The target was a winged helix-turn-helix transcriptional regulator from Nitrosomonas sp. Its binding site lay across helices and adjoining loops, where a hydrophobic patch of phenylalanine, leucine and methionine was bordered by polar and charged side chains.

Target sequence: MPERTEKEIYQIIWLIRRLFRAFAQKSAENLETFGISVADRAVMEFLYPEKKLSVPEIAKQYHVSRQHVQATVNSLLNQELVLSLENPRHKRSPHIMLNENGRMLFESVLRKDEETIKVLFSHLEKNDVHITLKTLQSLLAKLN

The starting binder was a nanobody (VHH) of 112 residues: EVQLVESGGGLVQAGGSLRLSCVASGIGANLGFMAWYRQPPGNERDWVATIGPGTIKYADSVKGRFTVSRDNAKNTLYLQMNSLEPEDTATYYCWDFVRDIWGQGTLVTVSS

Structure prediction before any mutation:
């Protein structure tokens, strides 16, 4: 029989799946004004503030297909939010980074996120948030 | 300091057209990341349209009727509103959403 802690870990995993969908819906609503998609925002998060990553590196960290990331990077290039830089190690895998427009836009998105957090989550106790963050970081480190 | 000033609002009959202007002025003024919002009487501000360096997007309620454009030489953002209906009645604001600067608004009233 699973231990009580293992049962609660299973419940955490199920909640993460549900929360992912709920947050994605809220994020899409917030992002409509900014003219970017949830996928755009996610790739920009990995690049913010001044990271240089190739499509394969982003796909690995994001846990999605290279094709999905490439489509998103193409969208960001068309929107003039990122730069494609020559990758000296792999000519076929250029580095992607935010340009100045991309950084400024993403910082505006972060300010909107702060407003949303304040409205929706100000009821959470500070210590509970800290413990939750540490636990989620530990889980993610084990899966990378 | 960047300032935004809207103009072009007024009273119009249903089915009519108006063109709103938003003039940006001050040191560092540019129109790189702009949006139009509207606030119907007694309601919160609603998103209307966004224009960025490489994209233009519209709320579903205004697609096909409203067109956003800009003239960088005049530092002016435009909202062309066609086929106006009474539900379009609102105070219209332009917003530099990167600098978080709002204009003072211009009132549009659409009568039946």
């Amino acid at each position: 029989m699973p231990e009580r802690t293992e049962k609660e870990i299973y419940q955490i995993i199920w909640l993460i799946r549900r929360l992912f969908r709920a947050f994605a819906q809220k994020s899409a609503e917030n992002l409509e004004t900014f003219g970017i998609s949830v996928a755009d925002r996610a790739v920009m998060e990995f690049l913010y503030p001044e990271k240089k990553l190739s499509v394969p590196e982003i796909a690995k960290q994001y846990h999605v297909s290279r094709q999905h990331v490439q489509a998103t990077v193409n969208s960001l290039l068309n929107q003039e939010l990122v730069l494609s830089l020559e990758n000296p190690r792999h000519k076929r895998s250029p580095h992607i980074m935010l340009n100045e427009n991309g950084r400024m836009l993403f910082e505006s998105v972060l300010r909107k996120d702060e407003e949303t957090i304040k409205v929706l989550f100000s009821h959470l106790e500070k210590n509970d948030v800290h413990i939750t963050l540490k636990t989620l970081q530990s889980l993610l480190a084990k899966l990378n | 300091e960047v300032q935004l000033v809207e103009s072009g609002g007024g009273l119009v009959q249903a089915g009519g057209s108006l063109r709103l202007s938003c003039v940006a002025s001050g040191i560092g003024a540019n129109l790189g990341f702009m949006a139009w919002y509207r606030q119907p009487p007694g309601n919160e501000r609603d998103w209307v349209a966004t224009i960025g360096p490489g994209t233009i997007k519209y709320a579903d309620s205004v697609k096909g009727r409203f067109t956003v454009s800009r003239d960088n030489a005049k530092n002016t953002l435009y909202l062309q509103m066609n086929s106006l209906e009474p539900e379009d009645t609102a105070t219209y604001y332009c917003w530099d959403f990167v600098r978080d600067i709002w204009g003072q608004g211009t009132l549009v009233t659409v009568s039946s």

All structures and outcomes described here were predicted by computation, and none was checked by experiment. Numbering runs sequentially along each chain rather than by an antibody scheme, and every substitution was in the binder.

In the starting model, the binder's Phe33 (CDR1) lay against target Leu81, Asn101 and Leu105. In CDR3, Phe97 covered target Phe34 and Leu105, while Val98 met target Met104. The binder's Tyr37, Trp47, Thr50 and Trp95 surrounded target Thr33, and in CDR2, Pro53 and Lys57 reached target Glu80 and Gly35, respectively. Each candidate was made from, and compared with, the best design so far, called the template.

The first candidate combined K57Q and V98H and came out far behind in the prediction. Lys57 had hydrogen-bonded to the backbone of target Gly35, and Val98 had touched target Met104 while its backbone bonded to target Arg111. No reliable pose emerged. Glutamine may have lacked the reach, or histidine may have been too polar for its surroundings.

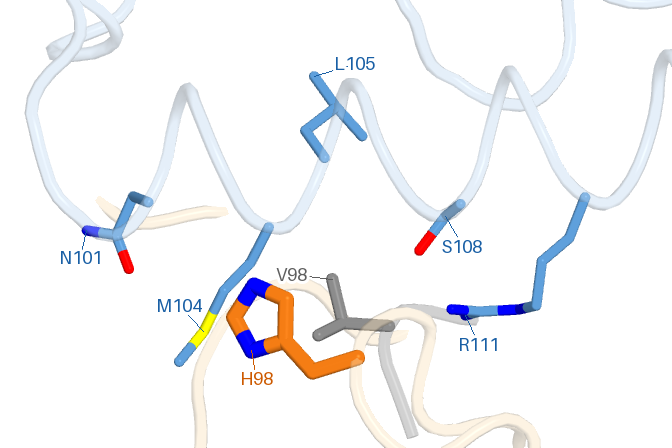
V98H is shown with the old side chain in gray, the new one in orange, and target residues including Met104 and Arg111 in blue. Here and below, any dashes link polar atoms that lie close in one sampled model; a bond that most other predictions lack is treated as absent in the text.

F33L, P53R and F97Y together fell far behind in the prediction. Both original phenylalanines had leaned on target Leu105, and Pro53 on target Glu80. Removing one ring and adding a hydroxyl to the other plausibly disturbed the hydrophobic center, although the new complex was too uncertain to show it.

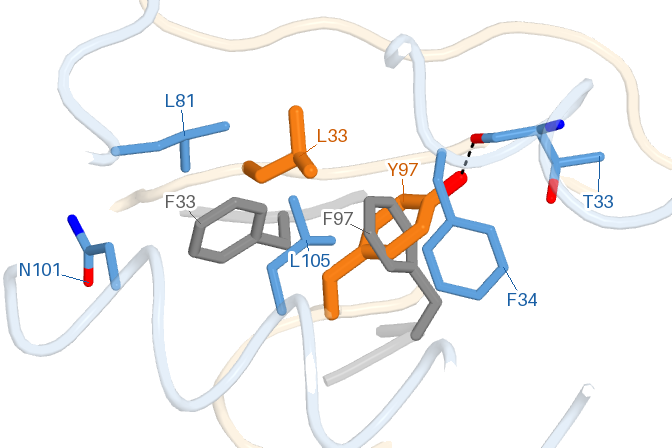
F97Y and F33L are shown with target Phe34, Leu81 and Leu105.

With G54L and T55I in CDR2, the candidate came out behind the template. Gly54 had only grazed target Asn78 and Gln79, and Thr55 target Gly35 and Gln79, so there was little contact to lose. The binder could not be placed with confidence, perhaps because the added bulk or the loss of a flexible glycine reshaped the loop.

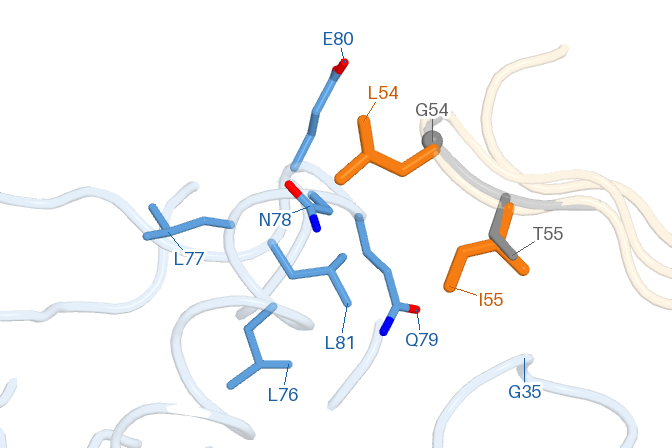
G54L and T55I are laid onto the template's pose, near target Gly35, Asn78 and Gln79.

The prediction put P53S, G54D and V98P far behind. Pro53 had rested on target Glu80, and an aspartate next door could have been repelled by that acid. Proline at 98 would also constrain a backbone that had bonded to target Arg111. Without a dependable pose, both explanations remained inferences.

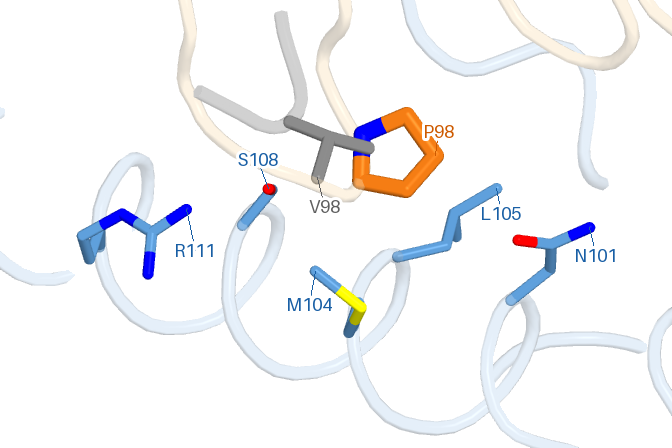
V98P appears beside target Asn101, Met104 and Arg111.

A candidate carrying K57G and F97W landed far behind in the prediction. Glycine removed the side chain that had met target Gly35, and tryptophan put a larger ring where Phe97 had fitted against target Phe34 and Leu105. Either could explain why the model found no convincing arrangement.

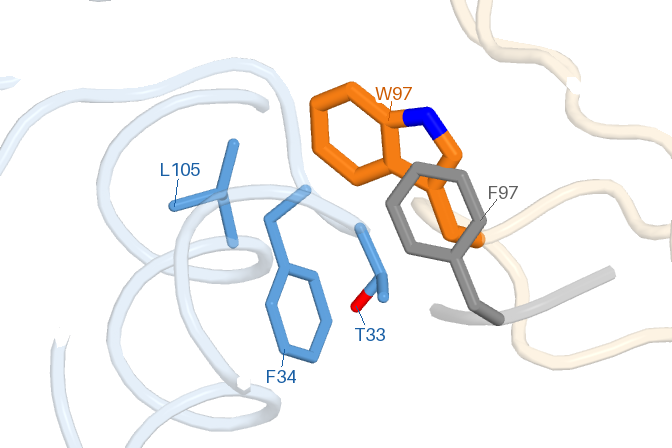
F97W is drawn with target Thr33, Phe34 and Leu105.

Pairing F33M with T50A left the design far behind, with its placement unresolved. Thr50 had packed against target Thr33 and hydrogen-bonded to its backbone, and alanine has no hydroxyl to offer. Methionine kept position 33 hydrophobic, but its flexible chain may have been a poor replacement for a flat ring against target Leu81, Asn101 and Leu105.

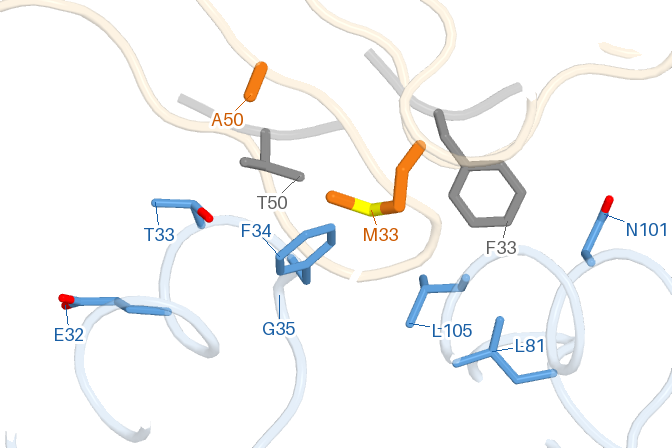
F33M and T50A are shown among target Thr33, Leu81, Asn101 and Leu105.

P53L with D100N came out ahead in the prediction and became the template. Leu53 kept proline's contact with target Glu80 and extended it to Gln79. In CDR3, Asn100 lay against target Arg111, whereas Asp100 had had no stable partner. Elsewhere, the binder's Lys57 shifted its packing from target Gly35 to Glu32, Trp95 gained target Phe34, and Val98 gained target Asn101. This broader packing apparently outweighed the loss of Val98's backbone bond to target Arg111 and of Tyr37's packing on target Thr33, though neither substitution could be credited alone.

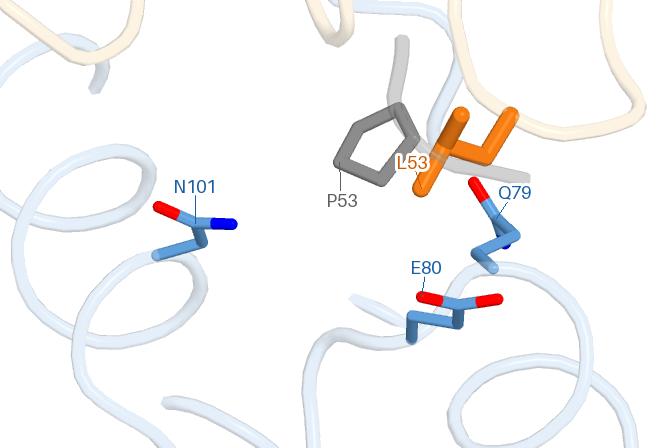
P53L is shown with target Gln79, Glu80 and Asn101.

On this template, K57L and V98G came out far behind. Lys57 had lain against target Glu32, whose charge leucine cannot complement, and Val98 against target Asn101 and Met104. No trustworthy complex was obtained, but glycine would be expected to leave that surface uncovered and loosen CDR3.

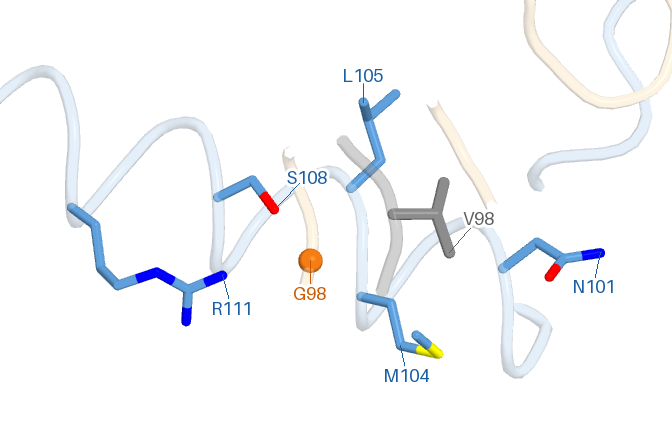
V98G is drawn near target Asn101, Met104 and Leu105.

L53R and N100G sent the candidate far behind in the prediction. They replaced the leucine on target Gln79 and Glu80 and the asparagine on target Arg111. Arginine might seem a natural partner for a glutamate, but the model offered no settled pose in which such a pair could be seen.

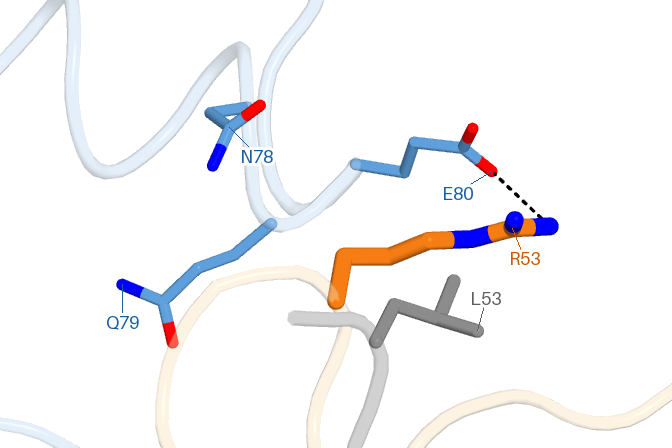
L53R appears with target Asn78, Gln79 and Glu80.

The prediction placed G28N with V98L ahead, and both were carried forward. Leu98 retained valine's contacts with target Asn101 and Met104 and also reached Leu105, suggesting that a longer aliphatic side chain covered the hydrophobic patch better. Position 28 in CDR1 made no lasting contact before or after, although an indirect contribution was possible. Meanwhile, the binder's Thr55 gained a hydrogen bond to target Gln79, and Leu53, Lys57 and Asn100 lost their packing on target Gln79, Glu32 and Arg111, respectively.

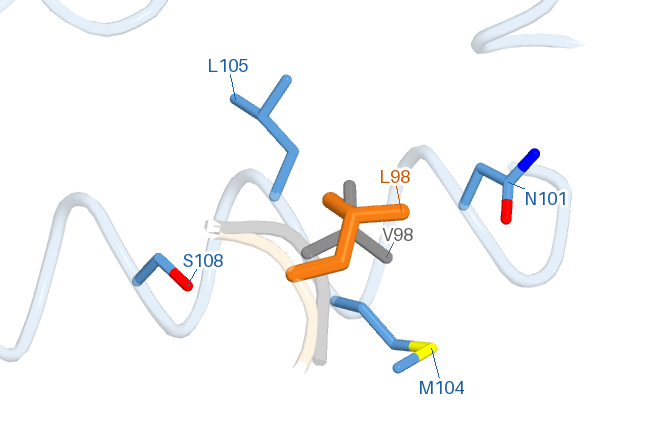
V98L is shown with target Asn101, Met104, Leu105 and Ser108.

Next, L53I and F97W came out far behind in the prediction. Isoleucine moved the branch point of the side chain that had touched target Glu80, and tryptophan again enlarged the ring facing target Phe34 and Leu105. The pose was uncertain, but another setback involving tryptophan suggested limited room there.

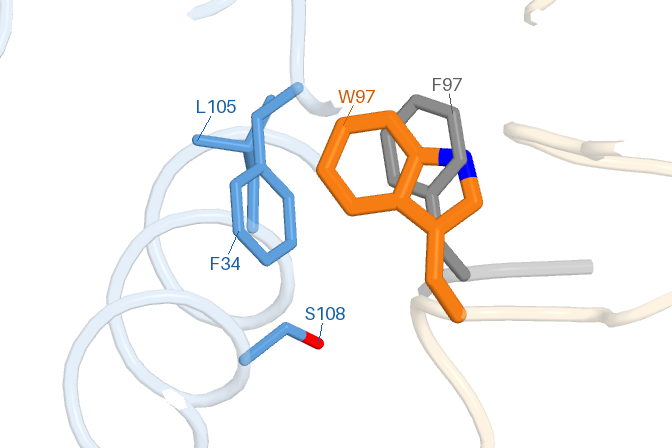
F97W is drawn beside target Phe34, Leu105 and Ser108.

Combining L53R, L98R and R99Y put the design far behind, with no well-defined complex. Leu53 had contacted target Glu80, and Arg99 had only brushed target Met104. Arginine at 98 brought a charge to where leucine had covered target Met104 and Leu105, a likely cost that could not be separated from the other changes.

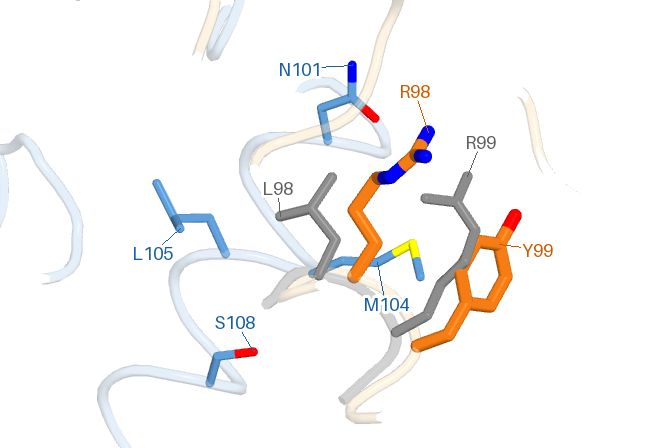
L98R and R99Y appear with target Asn101, Met104 and Leu105.

The candidate with T50G, Y58G and R99I finished far behind the template. Tyr58 and Arg99 had been marginal neighbors of target Glu32 and Met104, respectively, but Thr50 had bonded to the backbone of target Thr33 and packed against Thr33 and Phe34. Losing that anchor, or slackening CDR2 with two glycines, may explain the lack of a clear pose.

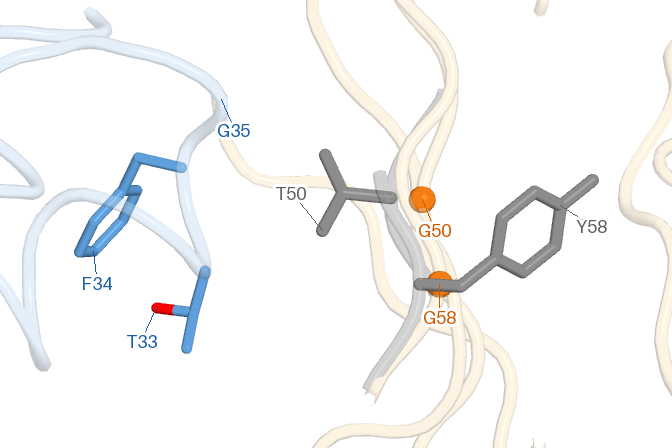
T50G and Y58G are laid onto the template's pose, with target Thr33, Phe34 and Gly35.

For L53K, T55L and N100E, the result was a candidate far behind in the prediction. Leucine could not reproduce Thr55's side-chain hydrogen bonding near target Gln79, and lysine replaced a nonpolar contact with target Glu80. Asn100 had scarcely reached target Arg111, and any attraction a glutamate added there did not produce a reliable pose.

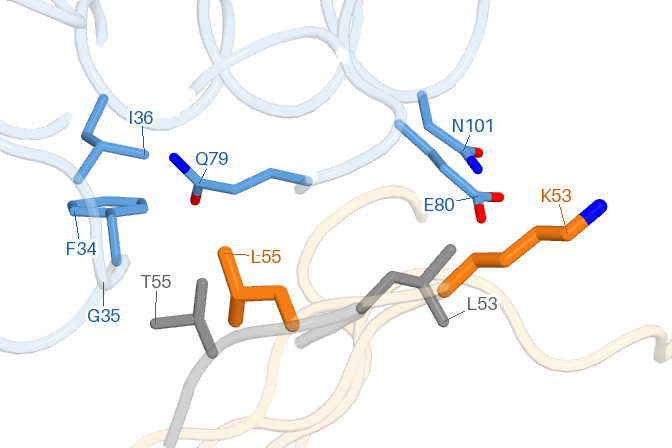
L53K and T55L are shown near target Gly35, Gln79 and Glu80.

G32L, L53P and T55V came out ahead in the prediction, giving a new template. The restored Pro53 touched both target Gln79 and Glu80, where leucine had by then held only Glu80. Val55, similar in shape to threonine, stayed against target Gly35 but gave up the hydrogen bond to Gln79, which therefore seemed dispensable. Binder position 32 had no persistent contact as either glycine or leucine. These small shifts did not fully explain the gain, and loop shape may have contributed.

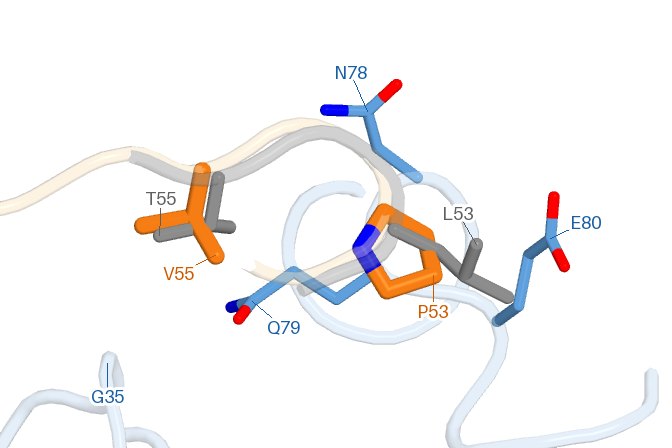
L53P and T55V are drawn with target Gly35, Gln79 and Glu80.

With F33R and P53F, the design dropped far behind in the prediction. Arg33 hydrogen-bonded to target Gln79 and the backbone of target Phe34 and still touched Leu105, but it lost the ring's contacts with target Leu81 and Asn101. Phe53 kept the same partners as proline. The binder's Phe97 gained target Thr33, while Thr50 stopped packing against target Thr33 and Phe34. The new hydrogen bonds seemingly did not repay the lost packing.

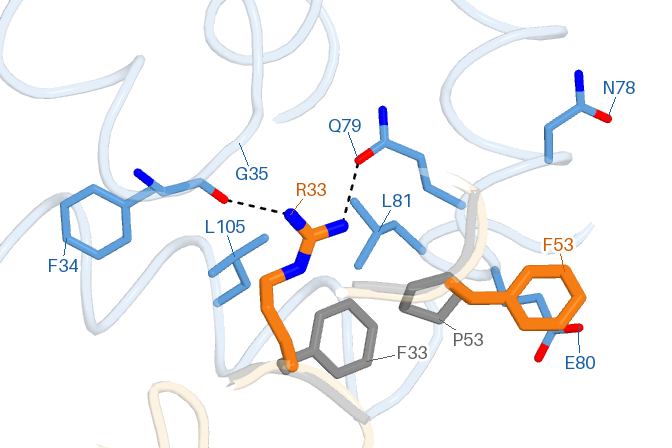
F33R and P53F are shown among target Phe34, Gln79, Glu80, Leu81 and Leu105.

T50N plus F97I came out far behind. Asn50 bonded to the backbones of target Glu32 and Thr33 but lacked threonine's packing. Ile97 kept the contact with target Phe34 and the backbone bond to target Ser108, yet neither it nor the binder's Phe33 now packed against target Leu105. Uncovering that leucine probably contributed to the decline.

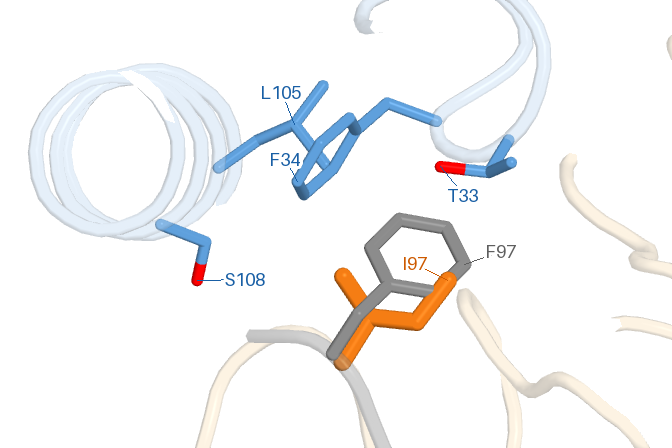
F97I appears with target Phe34, Leu105 and Ser108.

The prediction left T50S with F97W far behind, without a credible pose. Serine preserved the hydroxyl of Thr50 but lacked the methyl group that had probably helped it pack against target Thr33 and Phe34. Tryptophan may again have crowded target Phe34 and Leu105, so serine's own effect was unknown.

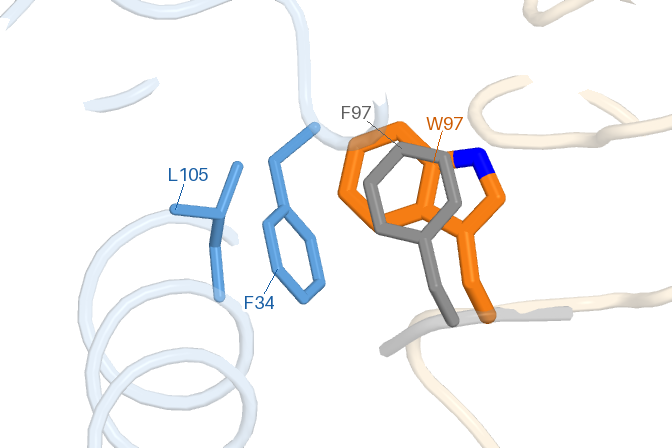
F97W is shown next to target Phe34 and Leu105.

The best design overall was the template produced by G32L, L53P and T55V. It came out far ahead of the starting nanobody in the prediction, with a confidently modelled interface. It differed from the start by G28N, G32L, T55V, V98L and D100N, position 53 having returned to proline.

Final sequence: EVQLVESGGGLVQAGGSLRLSCVASGINANLLFMAWYRQPPGNERDWVATIGPGVIKYADSVKGRFTVSRDNAKNTLYLQMNSLEPEDTATYYCWDFLRNIWGQGTLVTVSS

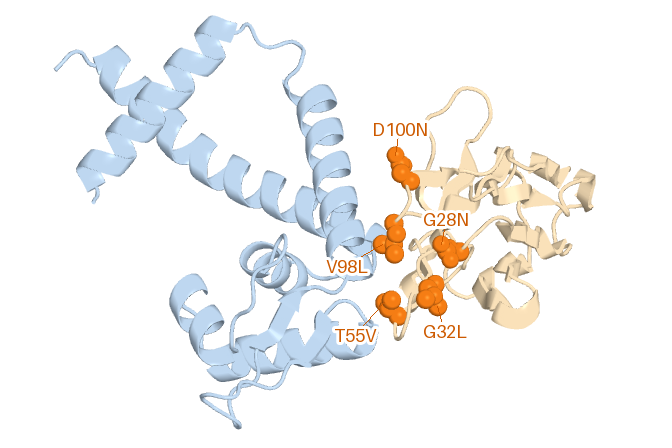
The whole final complex is shown with the target in pale blue, the binder in pale orange, and side chains that differ from the start as orange spheres.

Because every candidate carried several substitutions, the preferences of individual positions were inferred. The predictions favored a binder that covered target Leu105 and its neighbors with phenylalanines at 33 and 97 and a leucine at 98. They also favored threonine at 50, which combined packing with a hydrogen bond to the backbone of target Thr33. Around this center, the binder's Trp47 and Trp95, which were never varied, covered target Glu32 to Phe34, and Lys57 met target Glu32. At the CDR2 edge, the leading designs had proline or leucine at 53 against target Glu80, and a compact valine or threonine at 55 near target Gly35.

The changes to avoid, by these predictions, were resizing or replacing either phenylalanine, removing Thr50 or Lys57, placing a positive charge at 53, enlarging 55 to leucine or isoleucine, and putting glycine, proline, histidine or arginine at 98. At this site, the models favored closely fitted hydrophobic contact over extra hydrogen bonds gained at its expense.